Engineer: The site on the NrdI protein from Bacillota mixes charged side chains, exposed backbone and nonpolar patches. A nanobody binding there has to displace water while compensating the polar groups it covers.

The target sequence is: MKIVYDSRTGLGKQFAQGLGYSCQSVDETLDTMCILVTRNVGLGKIPKTTKQFIKDYSHLIKGIVVNGNKRYGRFYCGAGKQIEAEYGLSVIRRIEGSGTPADALFVKEFIKKVAE

The starting nanobody is: QLQLVESGGGLVQAGGSLRLSCTASGFVNVVGWFRQGPGKEREFVASINVISGSTYYADSVKGRFTISRDNAKNTLYLQMNSLKSEDTAVYYCATPARRAGSISSVEGYKYWGKGTRVTVSS

Folding the sequences together gives this model.
């Protein structure tokens, strides 16, 4: 199990690094199952790097965490909804900034269930 | 082999309600409901992402149909209210393969139930 991050500001990377699993960038080659930590671009769009990663590795992605900002209202969850609708993958958690301890706990518990 | 079984179809008067069930023999992440009316191709109705809890609906059924699940059972429900004659169809539940694909496209789904017939009389 690896945590793969698609992060511009480093906040999604910080969340990924705090989970206690091996981490790598979305730009690196993946050889095992993963959780993808990604972000919104503009008004809730999927980053191009995330789209390419999904195309290459969708069968290895067990869950997706989306980093967003609630002040964008209906666009806050836009990338997450788009990912689920276009790719059938599951957004397990939506976080702001580098996430909270509750966010990290939720994702760690999810990883334990998937790995079992 | 993963199996999906629909139930709850029947004859109902226009304006009435009906609840369909879909039971899976194994774990599923996404369940979609599709329907095929007389002389028509199979079309998307609704889906639920069991992991995120998110639901998605075709425009023709928004506000009338609700998809839900029983957390204690591996069963999904499609509540159909304010039924119209154009809702007459065989209703199918389905789940995708592990490949990425659109939730609203028939081609994105690998495992299909045999269907349950819904007839809406005027």
């Amino acid at each position: 199990m690896k945590i793969v991050y698609d992060s511009r500001t480093g906040l999604g990377k910080q969340f990924a690094q705090g989970l206690g699993y091996s981490c790598q960038s979305v730009d690196e080659t993946l050889d095992t199952m993963c959780i993808l930590v990604t972000r919104n671009v503009g008004l809730g769009k999927i980053p191009k790097t995330t789209k390419q990663f999904i195309k290459d590795y969708s069968h290895l992605i067990k869950g997706i965490v989306v980093n967003g900002n609630k002040r964008y209202g209906r666009f806050y969850c836009g990338a997450g909804k788009q990912i689920e609708a276009e790719y059938g993958l599951s957004v397990i958690r939506r976080i702001e900034g580098s996430g909270t301890p509750a966010d990290a706990l939720f994702v760690k518990e999810f990883i334990k269930k998937v790995a079992e | 082999q993963l199996q999906l079984v629909e139930s709850g179809g029947g004859l109902v008067q226009a304006g009435g309600s009906l609840r369909l069930s879909c039971t899976a023999s194994g774990f599923v992440n996404v369940v979609g409901w599709f329907r095929q009316g007389p002389g028509k191709e199979r079309e998307f109705v609704a889906s639920i992402n069991v992991i995120s809890g998110s639901t998605y609906y075709a425009d023709s059924v928004k506000g009338r149909f609700t998809i839900s699940r029983d957390n204690a059972k591996n069963t999904l429900y499609l509540q159909m209210n304010s039924l119209k004659s154009e809702d007459t169809a065989v209703y199918y539940c389905a789940t995708p393969a592990r490949r990425a694909g659109s939730i609203s496209s028939v081609e994105g789904y690998k495992y299909w139930g045999k269907g349950t017939r819904v007839t809406v009389s005027s």

How do they meet?

Analyst: All structures and outcomes here are computed predictions, not measurements. The binder's S52, S54 and Y56 hydrogen-bond to target E84, with binder N49 alongside. Binder residues G101 to I103 pair their backbone with that of target A85 to G88.

Engineer: What happens with N29→L, A100→K and S102→P together in the binder?

Analyst: N29 grazes target S90, A100 rests against target Y87, and S102 shares a backbone hydrogen bond with target E86. The variant scores far below the start. It has no reliable docked position, and the loss cannot be assigned to any one substitution.

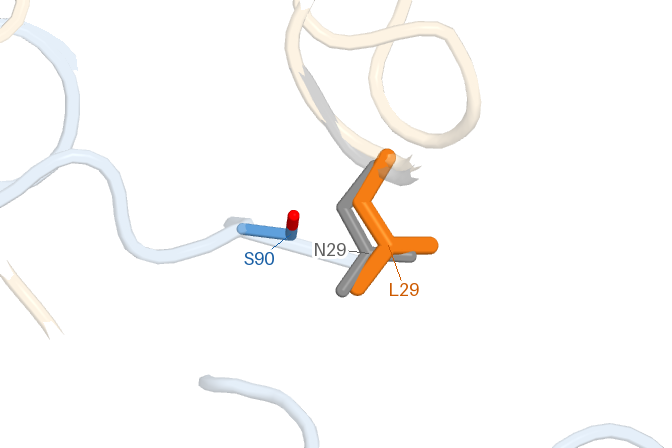
N29→L near target S90, with the variant overlaid on the earlier pose, the old side chain gray, the new one orange and target residues blue. Each close-up shows one of several predicted models, with close polar atoms joined by dashes; some don't hold up in repeat predictions, and the text doesn't count them.

Engineer: And N29→L alone?

Analyst: Replacing that asparagine at the edge of target S90 is predicted to be severely damaging. No dependable arrangement of the complex emerges, and so faint an original contact does not explain why.

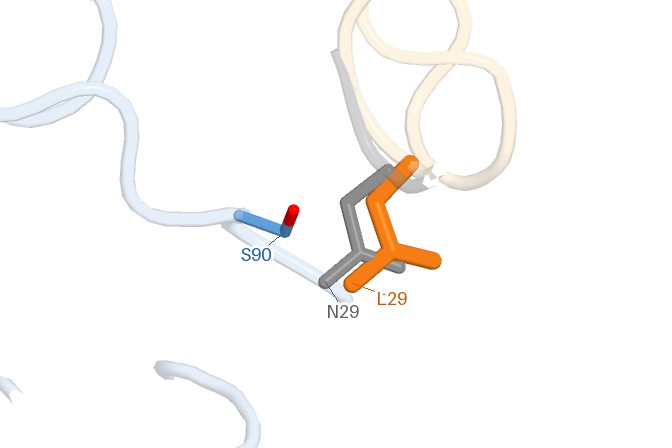
N29→L beside target S90, with the variant overlaid on the earlier pose.

Engineer: What about V31→E?

Analyst: Binder V31 has no persistent contact with the target. The variant underperforms badly in silico, with no trustworthy placement. A charge here might disturb the nanobody's own packing.

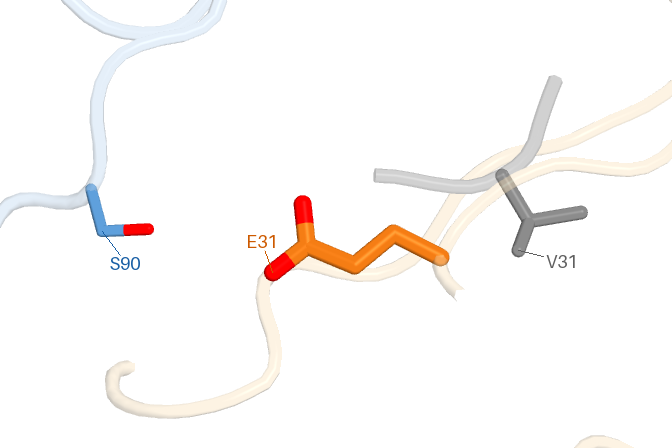
V31→E, shown with target S90.

Engineer: How does A100→K fare by itself?

Analyst: The alanine lies against target Y87. Its replacement is computed to be strongly unfavorable. The binder's position becomes uncertain, so there are no new contacts to suggest a cause.

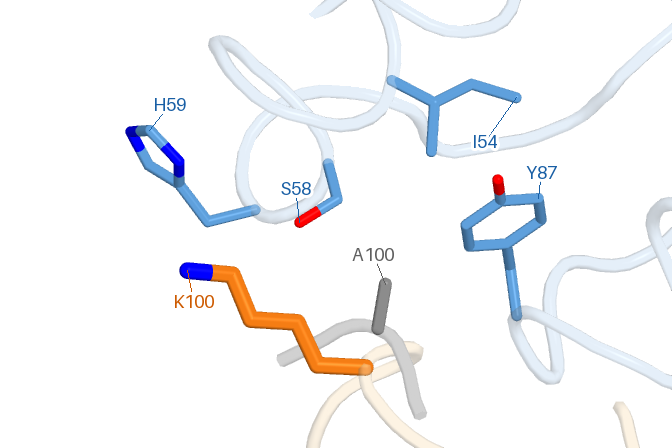
A100→K with target I54, S58, H59 and Y87.

Engineer: What does N49→Y do?

Analyst: N49 sits against target E84 and S90, hydrogen-bonding to S90 and the L89 backbone. Tyrosine scores far below it and yields no convincing complex. Perhaps the ring and its hydroxyl cannot make up for those bonds in this sequence context.

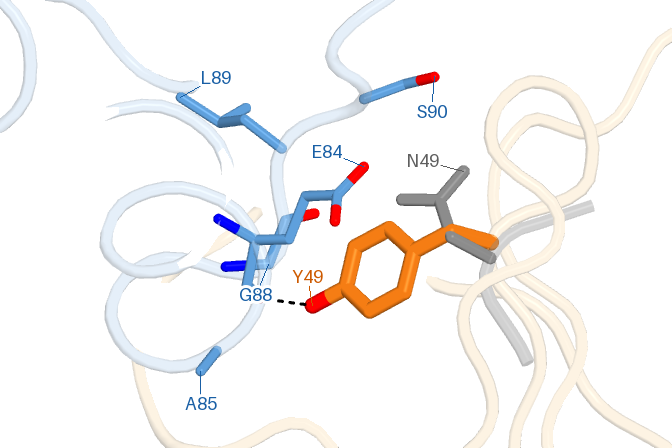
N49→Y among target E84, A85, G88, L89 and S90.

Engineer: Suppose V30→A, Y56→A and A100→D are combined.

Analyst: V30 brushes target G88, Y56 leans on and hydrogen-bonds to target E84, and A100 meets target Y87. The combination is predicted to be highly damaging, leaving the start as the best design so far. The docking is unresolved. Losing the tyrosine or adding an acid near the target's glutamates could each contribute.

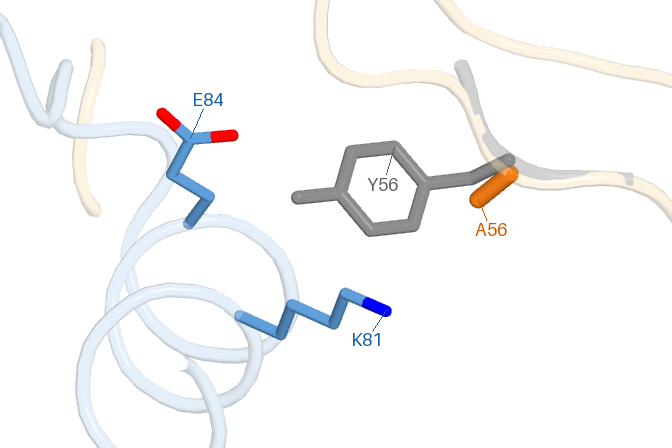
Y56→A near target K81 and E84, with the variant overlaid on the earlier pose.

Engineer: What about N29→L, N49→F and A100→K?

Analyst: These replace the light touch on target S90, the polar network around target L89 and S90, and the alanine against target Y87. The variant outperforms the start by a wide margin in silico, and all three substitutions carry forward.

L29 now lies against target S90 and F110, F49 covers target E84 and G88 to S90, and K100 skims target S58 and Y87. Elsewhere, binder F27 reaches target K113, binder I51 trades target S90 for F106, and binder Y56 hydrogen-bonds to the target's K81 backbone. Binder G101 loses its backbone bond to target Y87.

Broader nonpolar burial plausibly outweighs the lost hydrogen bonds. Since N29→L and A100→K are each damaging alone, context evidently matters, but no single substitution can take the credit.

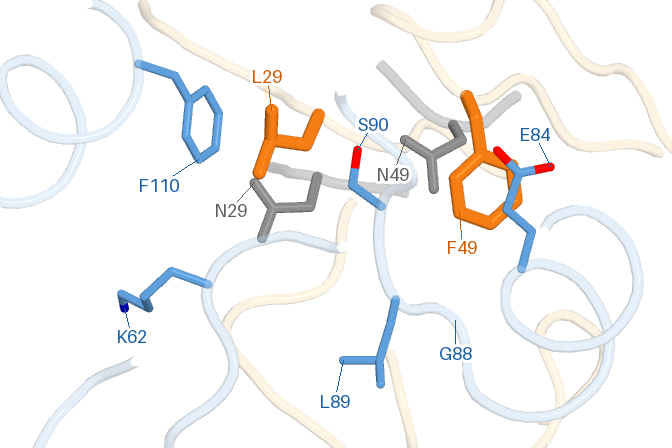
N49→F and N29→L with target K62, E84, G88, L89, S90 and F110.

Engineer: From that design, what does L29→S do?

Analyst: The leucine spans target S90 and F110. Serine is computed to be very unfavorable. It hydrogen-bonds to S90 but leaves F110, and binder F27 parts from target K113. A small polar group seems a poor exchange for that packing.

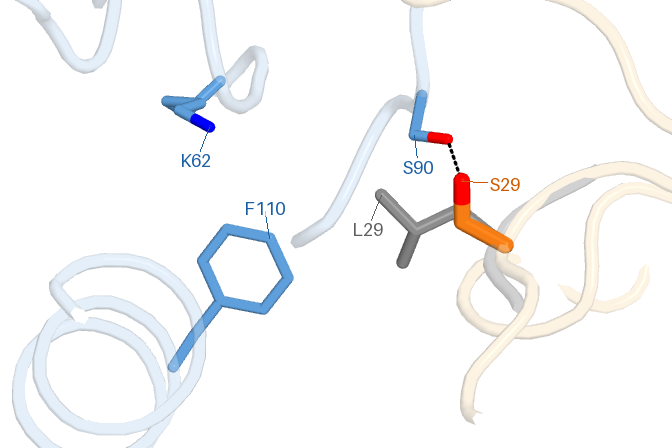
L29→S with target K62, S90 and F110.

Engineer: And F49→A?

Analyst: The ring lies across target E84, G88, L89 and S90. This variant scores far below the best design so far. Alanine reaches only E84, which suggests that covering the target's loop is an important part of phenylalanine's role.

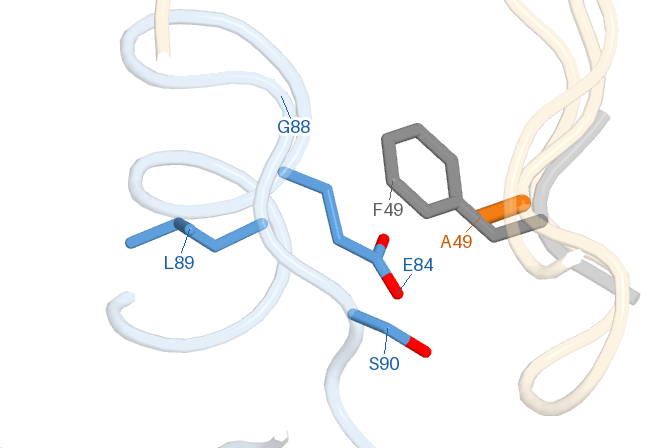
F49→A with target E84, G88, L89 and S90.

Engineer: How do V30→H, S52→D and R98→Y fare together?

Analyst: V30 and R98 lightly touch target G88 and H59, respectively, while S52 hydrogen-bonds to target E84. The set is predicted to be tolerated, about level with the best design so far, and is not kept. H30 still grazes G88, and Y98 settles against H59. D52 forms a salt bridge with target R94 but sits near the negative E84, and binder L29 slips off target S90. Gains and losses may cancel.

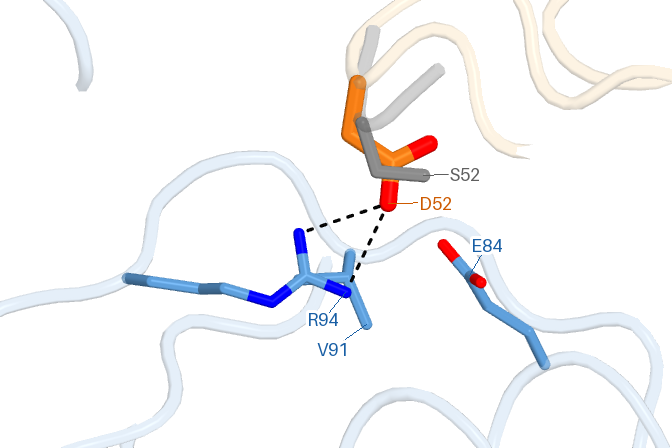
S52→D with target E84, V91 and R94.

Engineer: What about S102→P on its own?

Analyst: The serine's backbone hydrogen-bonds to that of target E86. Proline is predicted to be advantageous and joins the best design so far. It gives up that bond and only brushes target A85 and E86, so contacts do not explain the gain. Its ring restricts the backbone and may hold the loop in a suitable shape.

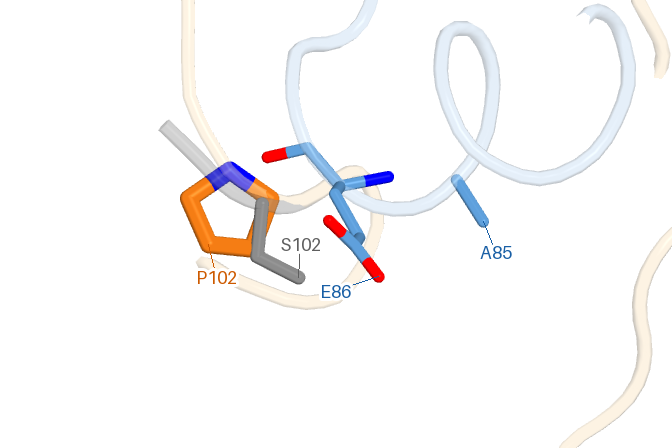
S102→P beside target A85 and E86.

Engineer: What happens with Y56→R?

Analyst: Y56 rests on target E84 and A85, hydrogen-bonding to E84 and the K81 backbone. Arginine underperforms it greatly in silico, keeping just a glancing contact with A85. Although its charge complements E84, no salt bridge appears. The flexible chain probably cannot reproduce the fit of the ring and hydroxyl.

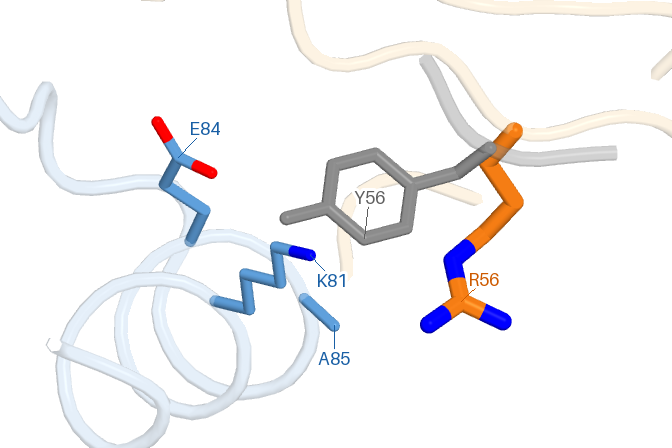
Y56→R with target K81, E84 and A85.

Engineer: And L29→D, K100→Y and P102→S together?

Analyst: In the best design so far, L29 contacts target S90 and F110, K100 lies against target S58, and P102 skims target A85 and E86. The variant is computed to be strongly unfavorable. D29 hydrogen-bonds to S90 but loses F110, Y100 nestles against target I54, S58, Y87 and L89, and S102 regains the backbone bond to E86. Binder R98 also approaches the similarly charged target K62. Losing leucine and proline probably costs more than tyrosine offers, though its own effect is not isolated.

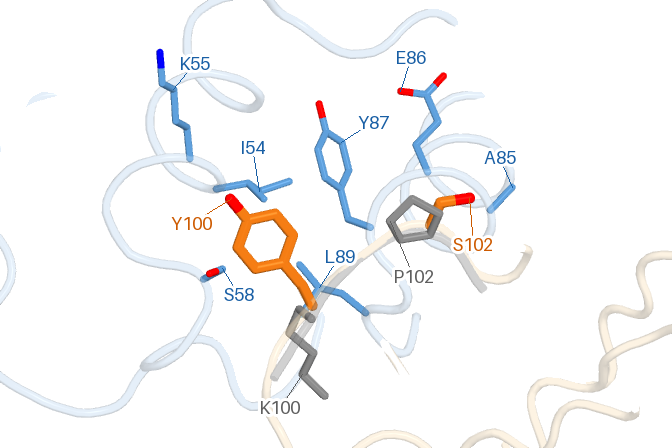
K100→Y and P102→S with target I54, K55, S58, A85, E86, Y87 and L89.

Engineer: How does Y56→I compare?

Analyst: Again, the tyrosine supplies packing on target E84 and A85 and hydrogen bonds to K81 and E84. Isoleucine scores below it. Only the packing on A85 survives, so nonpolar bulk alone appears insufficient here.

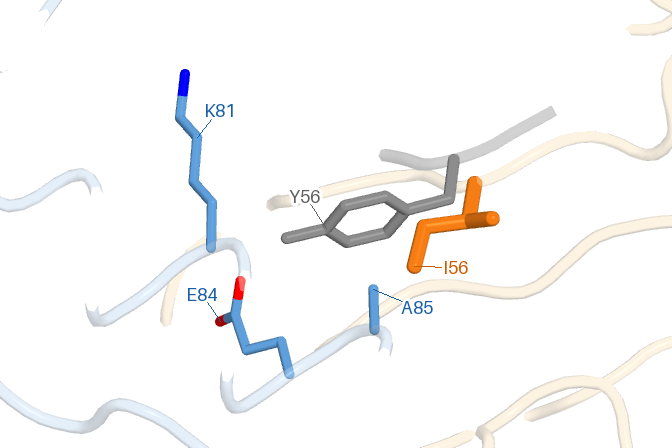
Y56→I with target K81, E84 and A85.

Engineer: What does P102→L do?

Analyst: Proline makes only faint contact with target A85 and E86. The substitution is predicted to be damaging. Leucine restores the backbone bond to E86, yet like serine it trails proline, consistent with loop shape mattering more than that bond.

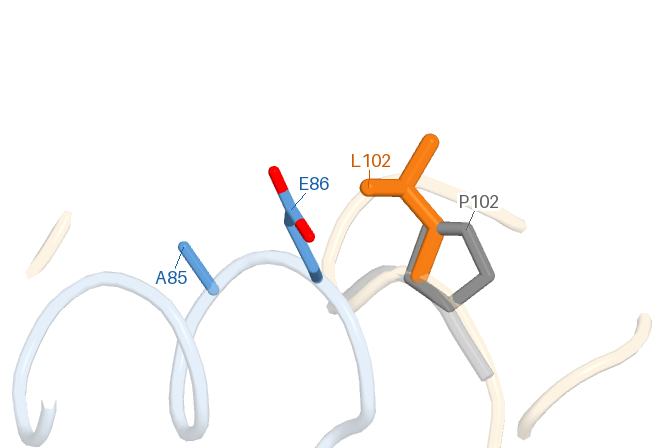
P102→L beside target A85 and E86.

Engineer: And V30→Q?

Analyst: The valine just reaches target G88. Glutamine is computed to be favorable and is carried forward. It has no lasting target contact, so the interface offers no direct explanation. A polar side chain may simply suit this position on the binder.

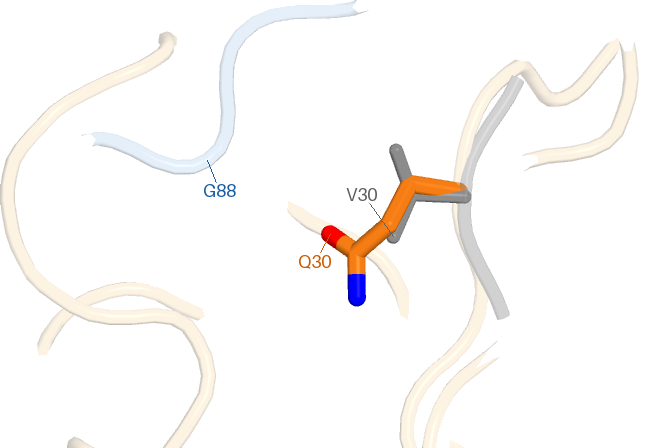
V30→Q near target G88.

Engineer: What about L29→H?

Analyst: Leucine still sits against target S90 and F110. The variant scores far below the best design so far. Histidine makes no stable contact, and binder F27 again loses target K113. As with serine, a more polar residue seems unable to keep this loop seated.

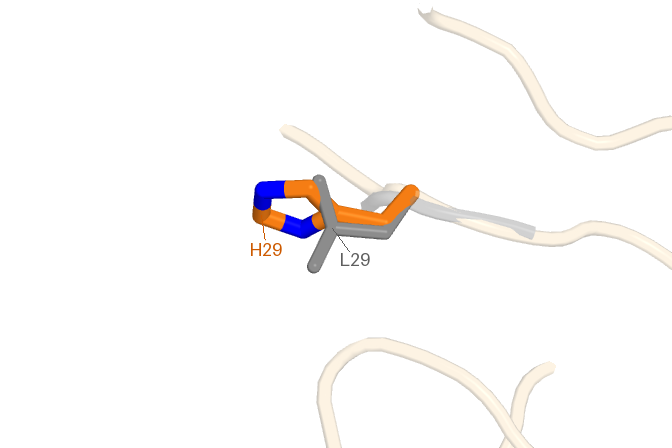
L29→H, with the old binder overlaid on the new pose and no target residue close enough to draw.

Engineer: Which design comes out best overall?

Analyst: The one carrying N29→L, V30→Q, N49→F, A100→K and S102→P. It scores far above the start, and its interface is predicted with confidence.

Its sequence is: QLQLVESGGGLVQAGGSLRLSCTASGFVLQVGWFRQGPGKEREFVASIFVISGSTYYADSVKGRFTISRDNAKNTLYLQMNSLKSEDTAVYYCATPARRKGPISSVEGYKYWGKGTRVTVSS

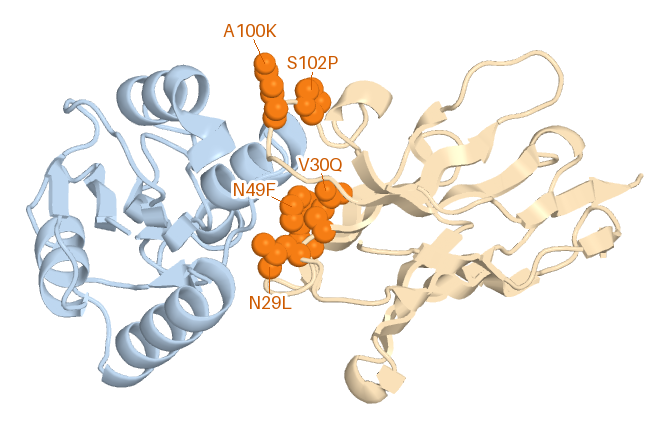
The final complex, with the target pale blue, the binder pale orange and side chains that differ from the start as orange spheres.

Engineer: What does this target want from a binder?

Analyst: The predictions favor nonpolar packing beside a cluster of neutral hydrogen-bond donors. The packing comes from binder L29 on target S90 and F110, and binder F49 across target E84 and G88 to S90. Binder I51 extends it to target I92, F106 and F110, and binder F27 to target K113. The donors are binder S52, S54 and Y56 around target E84, with tyrosine preferred at 56, apparently because it both packs and hydrogen-bonds.

Binder G101 and I103 pair with the target's backbone at G88 and A85, and proline is favored between them. Glutamine is preferred to valine at binder position 30 despite making no steady contact, while K100 has no separately established benefit.

The predictions argue against polar replacements for the binder's L29, shrinking F49 to alanine, arginine or isoleucine at 56, and leucine at 102, as well as glutamate at 31 or tyrosine at 49 in the starting context. They favor keeping L29 and F49 together, since leucine alone is damaging in the starting design, yet replacing either in the combined design is very costly.